Q: The target is a CheW-like domain-containing protein from Viridilinea. What chemical problem does this site pose?

A: It is built largely from strands, where valine, leucine and isoleucine lie among charged residues and backbone polar groups. A binder has to cover the greasy parts without depriving the polar ones of partners. The structures and binding effects discussed here are all computed, not measured.

Q: The target sequence is: MMIEAKPTPSSTDAPLVVTFKVGRQIYALPLSAVLQVVRLPALTVVPGAPPGMCGMLNLRSTFIPVLDARIILGETSAISIESQVIILNASGDGQAEGGLLVDAVDIVRHYPSGSFAAVNGGDALVVGLLRDGAETAVVLDPAVLVMRAQRTA

The starting design, an 89-residue minibinder, is: MNFDFFLKGLDENQIENTFDLLSQLFENLLESDSEGEEEKFETLKEIFEYIVEGLEKRSDSEEIKKIIKKYRDLVDSYVKKFDEKVKNQ

Here is the predicted structure of the unmutated complex.
């Protein structure tokens, strides 16, 4: 029985991503993994939650765990009124599976064809890098994010 | 499972979710005064058209045509609102 491999993006395609900032670094998620973006709402505190978990978000009667991207990625920044939560849908079924608190969501965009440099590893959160001139975005694996969010709950 | 990591958002089964996200981002630009908002707005329009072109090449479905028309009308309304916003600044 063949083990299903994680899909690898083609170097000839123009990657479609949602970009966002955490600290001074630009990050990206594939467009399909982002269900919506909400301003930072009141989160329900989870007693004894491990580092990296902000709490639970009630999204239309569905409670989802929210990760703090600053802690998960080791970035330094302060929560502000501009902070946002990216609602993740890694499975593609349209259901909210977890959230990622970030400093600012930027835009949906292409990066130039061939700009993606994959990073191969076991359970690594970082899939690779996207470059456009001097700008570099760190591409995250949405399935890893959802798995981490759900484990902390 | 043979999903394209970066192009999954062009999947016919997921396209309304993708268009809803784009609509949210258009609305955010209309409601805020951010640096480079004209360039960002133009980028969202280009992404919308790119996705529409991809769908039209892959599908003759009447359901897909209805979805495209719905969101094209919505984007046209965002363009009108953005033009008014810029004109009044």
């Amino acid at each position: 029985m063949m083990i299903e491999a994680k899909p690898t993006p083609s170097s000839t395609d123009a990657p479609l991503v949602v970009t966002f900032k955490v600290g001074r670094q630009i990050y990206a998620l594939p467009l399909s993994a982002v269900l919506q973006v909400v301003r930072l709402p009141a989160l329900t505190v989870v007693p004894g939650a491990p580092p990296g978990m902000c709490g639970m978000l009630n999204l239309r009667s569905t409670f989802i765990p929210v990760l703090d991207a600053r802690i998960i990625l080791g970035e330094t920044s302060a929560i502000s009124i501009e902070s946002q939560v990216i609602i993740l849908n890694a499975s593609g079924d349209g259901q909210a599976e977890g959230g990622l608190l970030v400093d600012a969501v930027d835009i949906v965009r292409h990066y130039p064809s061939g700009s993606f440099a994959a990073v191969n590893g076991g359970d690594a959160l970082v899939v690779g890098l996207l470059r456009d001139g001097a700008e570099t975005a760190v591409v995250l694996d949405p399935a890893v994010l959802v798995m981490r969010a759900q484990r902390t709950a | 499972m043979n999903f394209d990591f970066f192009l999954k958002g062009l999947d016919e089964n997921q396209i309304e979710n993708t268009f809803d996200l784009l609509s949210q981002l258009f609305e955010n630009l209309l409601e805020s005064d951010s640096e480079g908002e004209e360039e960002k707005f133009e980028t969202l329009k280009e992404i919308f058209e790119y996705i529409v072109e991809g769908l039209e090449k892959r599908s003759d479905s009447e359901e897909i045509k209805k979805i495209i028309k719905k969101y094209r009308d919505l984007v046209d309304s965002y363009v009108k609102k953005f033009d008014e916003k810029v004109k009044n600044q």

A: Its second and third helices form the interface. Each edit is made in the binder and compared with the baseline, the best design so far.

Q: Binder D11, in a loop, has no lasting target contact. In what direction, if any, would D to T at position 11 move predicted binding?

A: Downward. Threonine finds no partner either, and although binder L21 gains target V37, the contacts do not explain the loss.

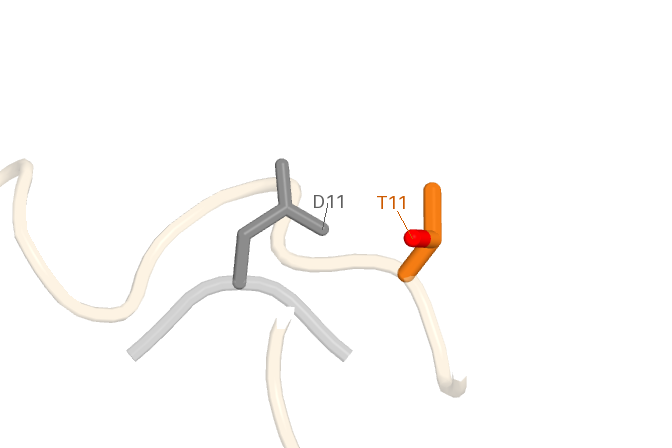
D to T at position 11, with the old side chain gray and the new one orange; target residues, blue in close-ups, are too distant to appear. Each close-up shows one of several predicted models, with close polar atoms joined by dashes; the text follows the consensus of the predictions, so the two can differ.

Q: Binder L22, in the second helix, rests against target V108. Is it true that N at position 22 is predicted to bind more poorly than L?

A: Yes, far more poorly. No reliable binding arrangement emerges. A polar amide is probably a poor cover for that valine.

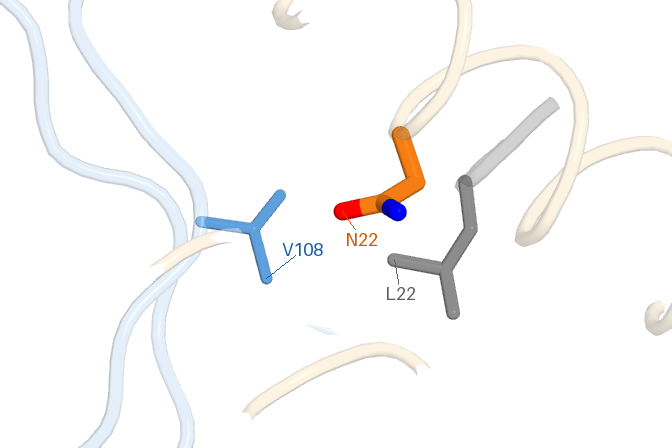
L to N at position 22, with target V108.

Q: Binder F3, in the first helix, makes no consistent contact. Which direction does predicted binding move with F to I at position 3?

A: Upward, so this variant becomes the baseline. Isoleucine only grazes target L16, but the binder shifts: its N2 meets target D13, its L21 meets V37, and its E31 forms a salt bridge with R39. The benefit may come from this reseating.

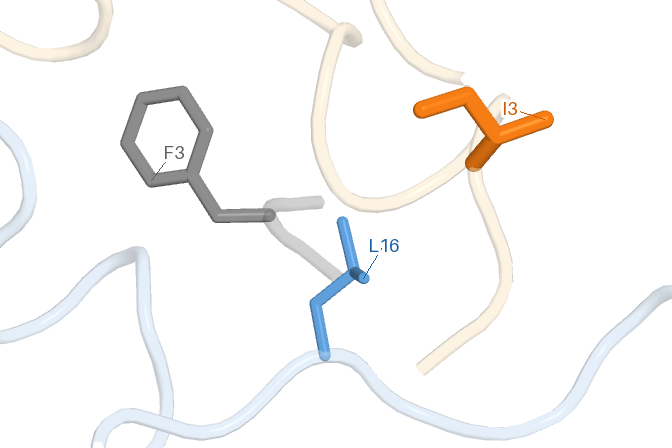
F to I at position 3, overlaid on the new pose, with target L16.

Q: Binder Q14, in the second helix, hydrogen-bonds to the backbone of target G92. Is Q to V at position 14 favourable?

A: No, it is predicted to be unfavourable. Valine makes no stable contact, and its side chain cannot replace the hydrogen bond, which likely explains the loss.

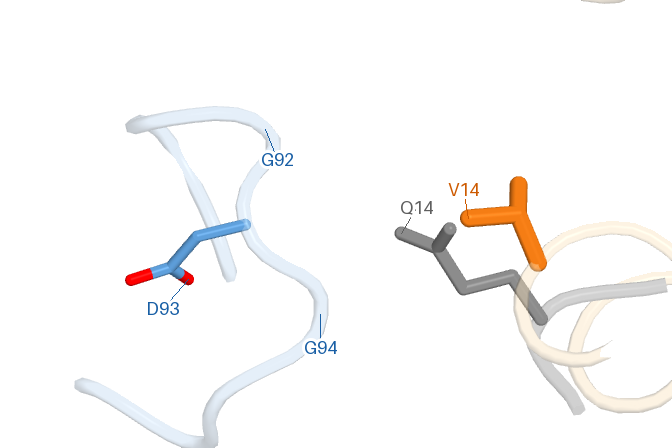
Q to V at position 14, with target G92, D93 and G94.

Q: Binder N2, in the opening loop, lies against target D13. Say what N to A at position 2 does to the interaction.

A: Nothing notable; the modelled interaction holds, and the baseline stays. Alanine just brushes target D13, A14 and P15, suggesting that the asparagine contributes little.

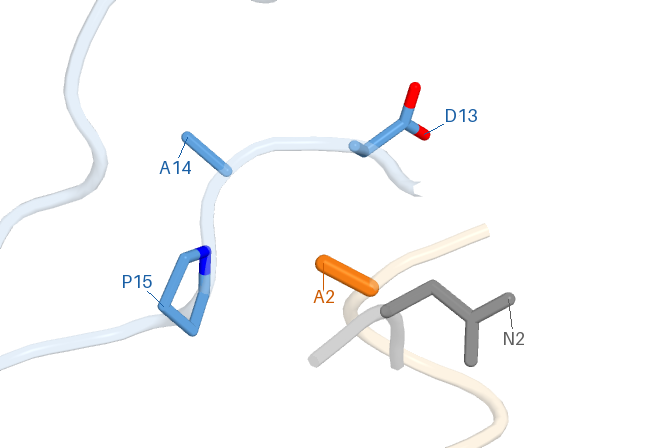
N to A at position 2, with target D13, A14 and P15.

Q: Binder L25, in the second helix, covers target I107 and V108. Which way, if any, would L to Q at position 25 move binding?

A: Sharply downward in the prediction. The binder sits differently, with glutamine against target A118 and hydrogen-bonded to its backbone. Losing a nonpolar side chain here seems to undo the original fit.

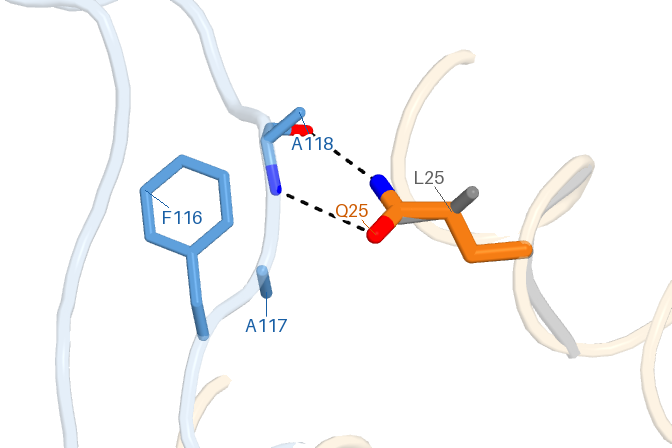
L to Q at position 25, overlaid on the new pose, with target F116, A117 and A118.

Q: Binder L21, in the same helix, touches target V34 and V37. Is it true that L to V at position 21 weakens predicted binding?

A: No, it strengthens it, and the edit is kept. Valine touches target V34 and Q36. Binder L25 gains target V105 and binder N28 hydrogen-bonds to target Q84, though binder Q24 loses its bond to the target's V37 backbone. A shorter side chain may let the helix settle better.

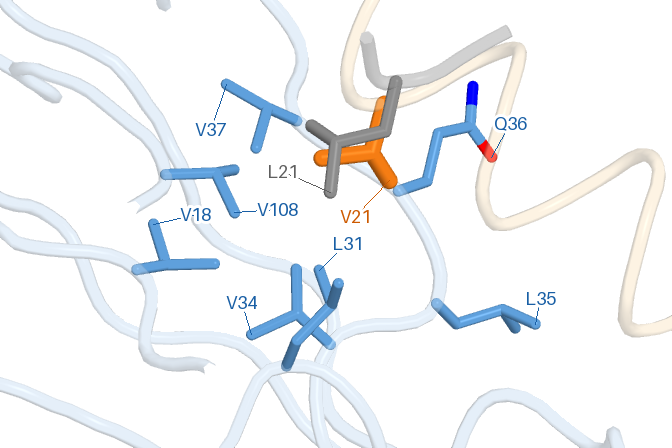
L to V at position 21, with target residues including V34, Q36 and V37.

Q: Binder L44, in the third helix, sits on target I107 and V108. Which direction does binding move with L to K at position 44?

A: The prediction falls steeply, leaving no dependable pose. Burying a positive charge against these nonpolar residues is probably too costly.

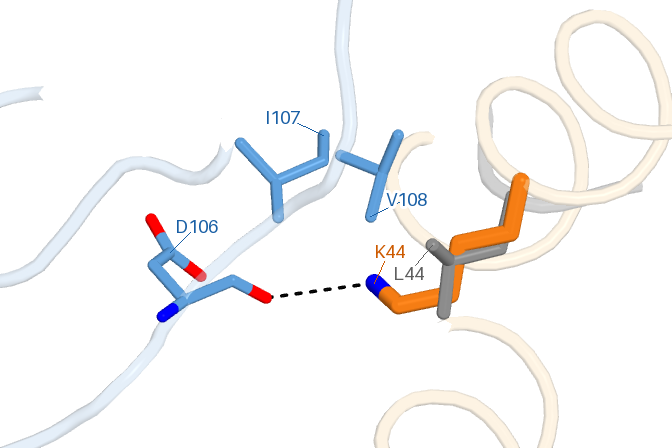
L to K at position 44, with target D106, I107 and V108.

Q: Binder N2 still contacts target D13. Is N to E at position 2 favourable?

A: It is predicted to be neutral, and is not kept. Glutamate only skims target T12. As with alanine, little seems to depend on this side chain.

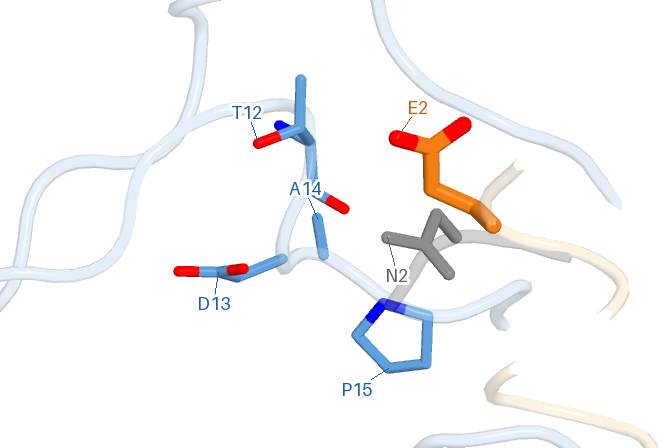
N to E at position 2, with target T12, D13, A14 and P15.

Q: Binder K40, in the third helix, forms a salt bridge with target D106 and leans on I107. Say what K to H at position 40 does.

A: It greatly loosens the predicted interaction, and the binder has no clear placement. Histidine is shorter and mostly uncharged, so it probably cannot sustain the salt bridge.

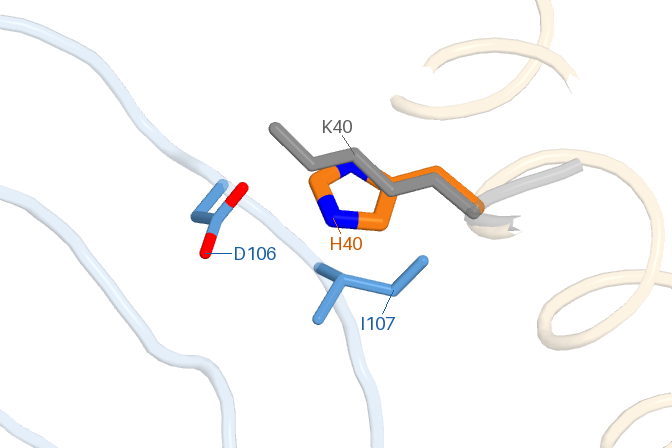
K to H at position 40, with target D106 and I107.

Q: Binder R58, later in that helix, has no regular target partner. In what direction, if any, would R to Y at position 58 move binding?

A: Downward, as modelled. Tyrosine has no regular partner either. Binder L25 gains target V108, but that does not account for the decline.

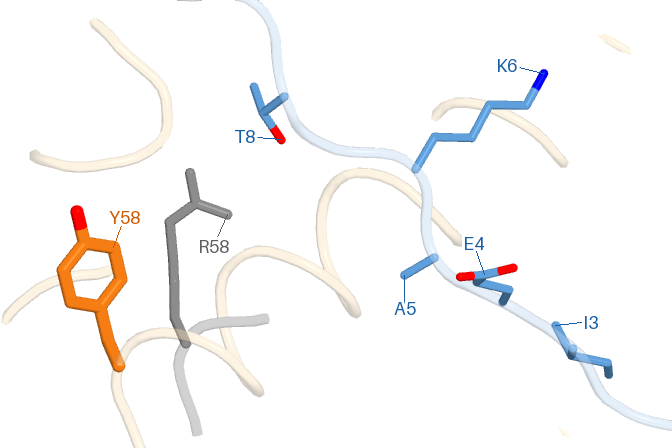
R to Y at position 58, with target I3, E4, A5, K6 and T8.

Q: Binder M1, at the start of the chain, touches target P15. Is it true that M to I at position 1 weakens predicted binding?

A: Yes. Isoleucine touches target H110 instead. Among other changes, binder N2 gains a hydrogen bond to target D13, while binder N28 loses one to R39. The branched side chain may unsettle contacts farther away.

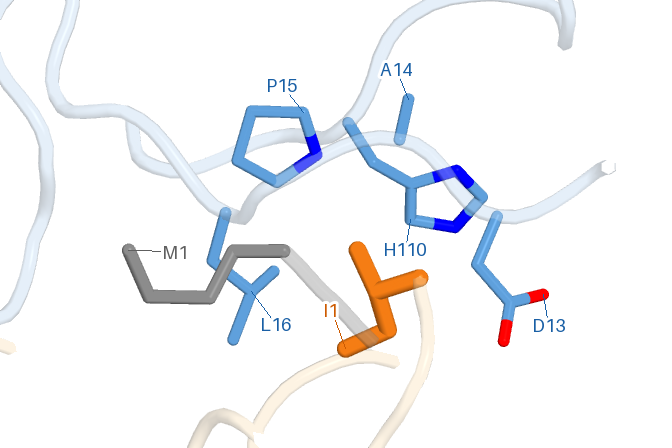
M to I at position 1, overlaid on the new pose, with target residues including P15 and H110.

Q: Back to binder R58, which has no steady partner. Which direction does binding move with R to H at position 58?

A: Nowhere; the prediction stays about flat, and the baseline stands. Histidine makes no lasting contact, and binder I47 loses target L16. Why histidine is tolerated when tyrosine is not remains unclear.

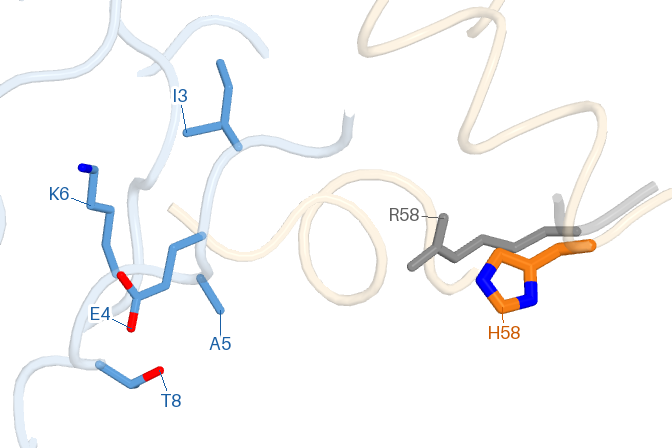
R to H at position 58, with target I3, E4, A5, K6 and T8.

Q: With binder M1 still against target P15, is M to F at position 1 favourable?

A: No, it is predicted to be strongly unfavourable. The ring reaches target P15 and L16, and binder L25 gains V108. But binder Q24, N28 and I47 lose contacts with target V37, Q84 and V108, respectively. Methionine's flexible, unbranched chain may fit where both replacements disturb the interface.

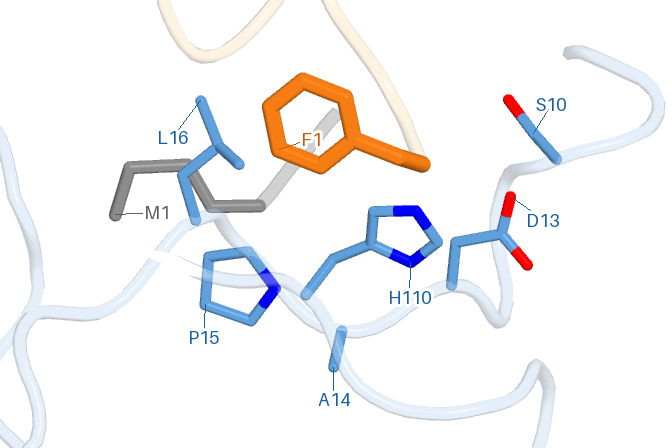
M to F at position 1, with target residues including P15 and L16.

Q: Binder L25 now lies on target V105 and I107. Say what L to F at position 25 does.

A: It loosens the modelled interaction. Phenylalanine keeps both contacts and adds target V108, and binder N17 and Q24 gain hydrogen bonds to the target backbone. However, binder V21 trades target Q36 for L31, and binder N28 loses Q84. The ring may be too bulky, though it costs less than glutamine does.

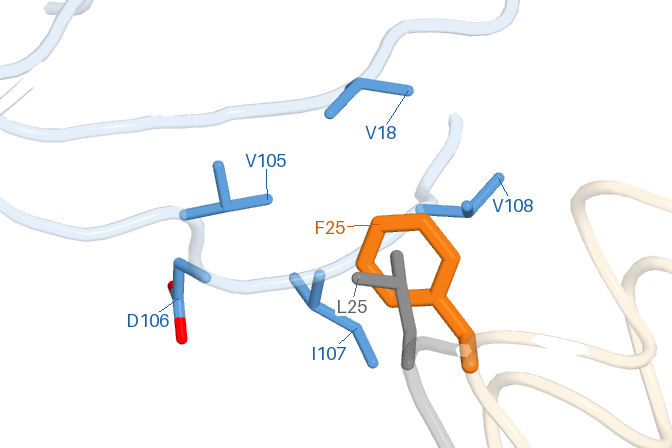
L to F at position 25, with target residues including V105, I107 and V108.

Q: Binder L10, in a loop, has no persistent target contact. Which way, if any, would L to F at position 10 move binding?

A: Neither; predicted binding stays put, as does the baseline. Phenylalanine also stays clear of the target, which is probably why it matters little.

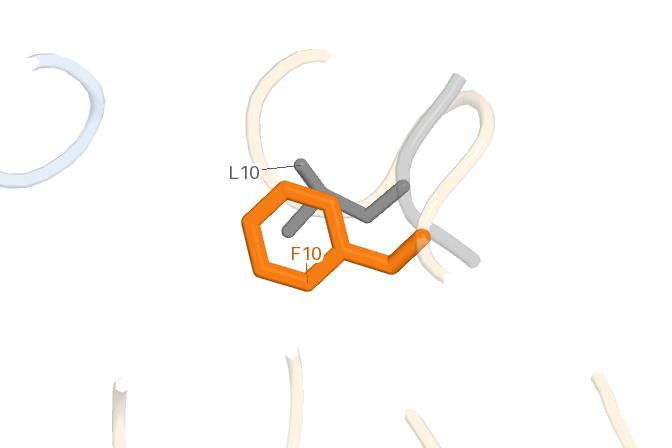
L to F at position 10, with no target residue near enough to draw.

Q: Binder L44 still covers target I107 and V108. Is it true that L to Q at position 44 weakens predicted binding?

A: No, it strengthens it, giving a new baseline. Glutamine stays against target I107 and hydrogen-bonds to the backbone of V108. Its neutral amide seems to satisfy a backbone group that leucine cannot, without lysine's charge.

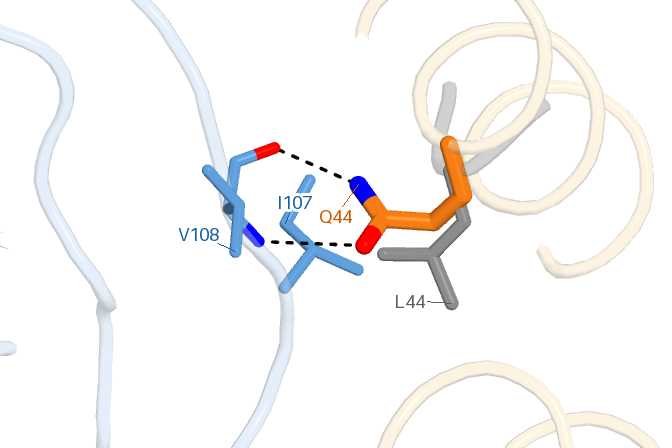
L to Q at position 44, with target I107 and V108.

Q: Which design is best overall?

A: The one combining F to I at position 3, L to V at position 21 and L to Q at position 44. Its interface is confidently modelled, and it is predicted to bind far better than the start.

Its sequence is: MNIDFFLKGLDENQIENTFDVLSQLFENLLESDSEGEEEKFETQKEIFEYIVEGLEKRSDSEEIKKIIKKYRDLVDSYVKKFDEKVKNQ

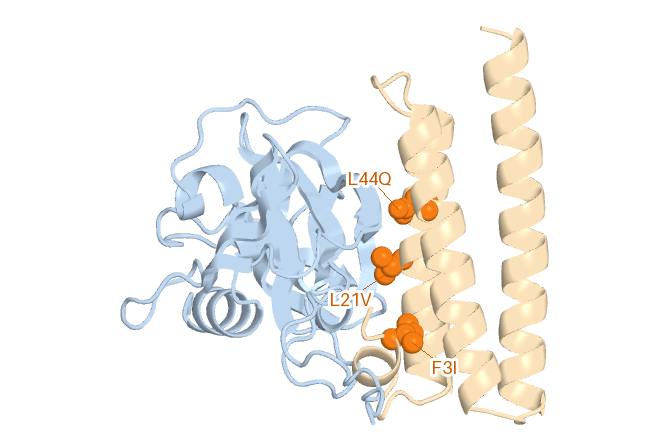
The final complex, with the target pale blue, the binder pale orange and the changed side chains as orange spheres.

Q: What does this target want from a binder?

A: The predictions favor an aliphatic centre: binder L22 on target V108, L25 on V105 and I107, and the smaller V21 on V34. Binder F6, I47, Y50 and I51 extend the cover around target L16 and H110, though none is varied here.

They also favor well-placed polar partners: binder K40 for target D106, and glutamines at 14 and 44 for the backbones of target G92 and V108. Binder Q24, N28 and E31, also unvaried, pair with target V37, Q84 and R39. At the binder's tip, methionine is preferred at 1 and isoleucine at 3, while positions 2 and 10 tolerate the edits tried.

The predictions argue against amides at binder positions 22 and 25, a ring at 1 or 25, lysine at 44, and giving up the lysine at 40 or the glutamine at 14. Extra contacts at one position are not enough; the favored side chains also let the rest of the interface fit.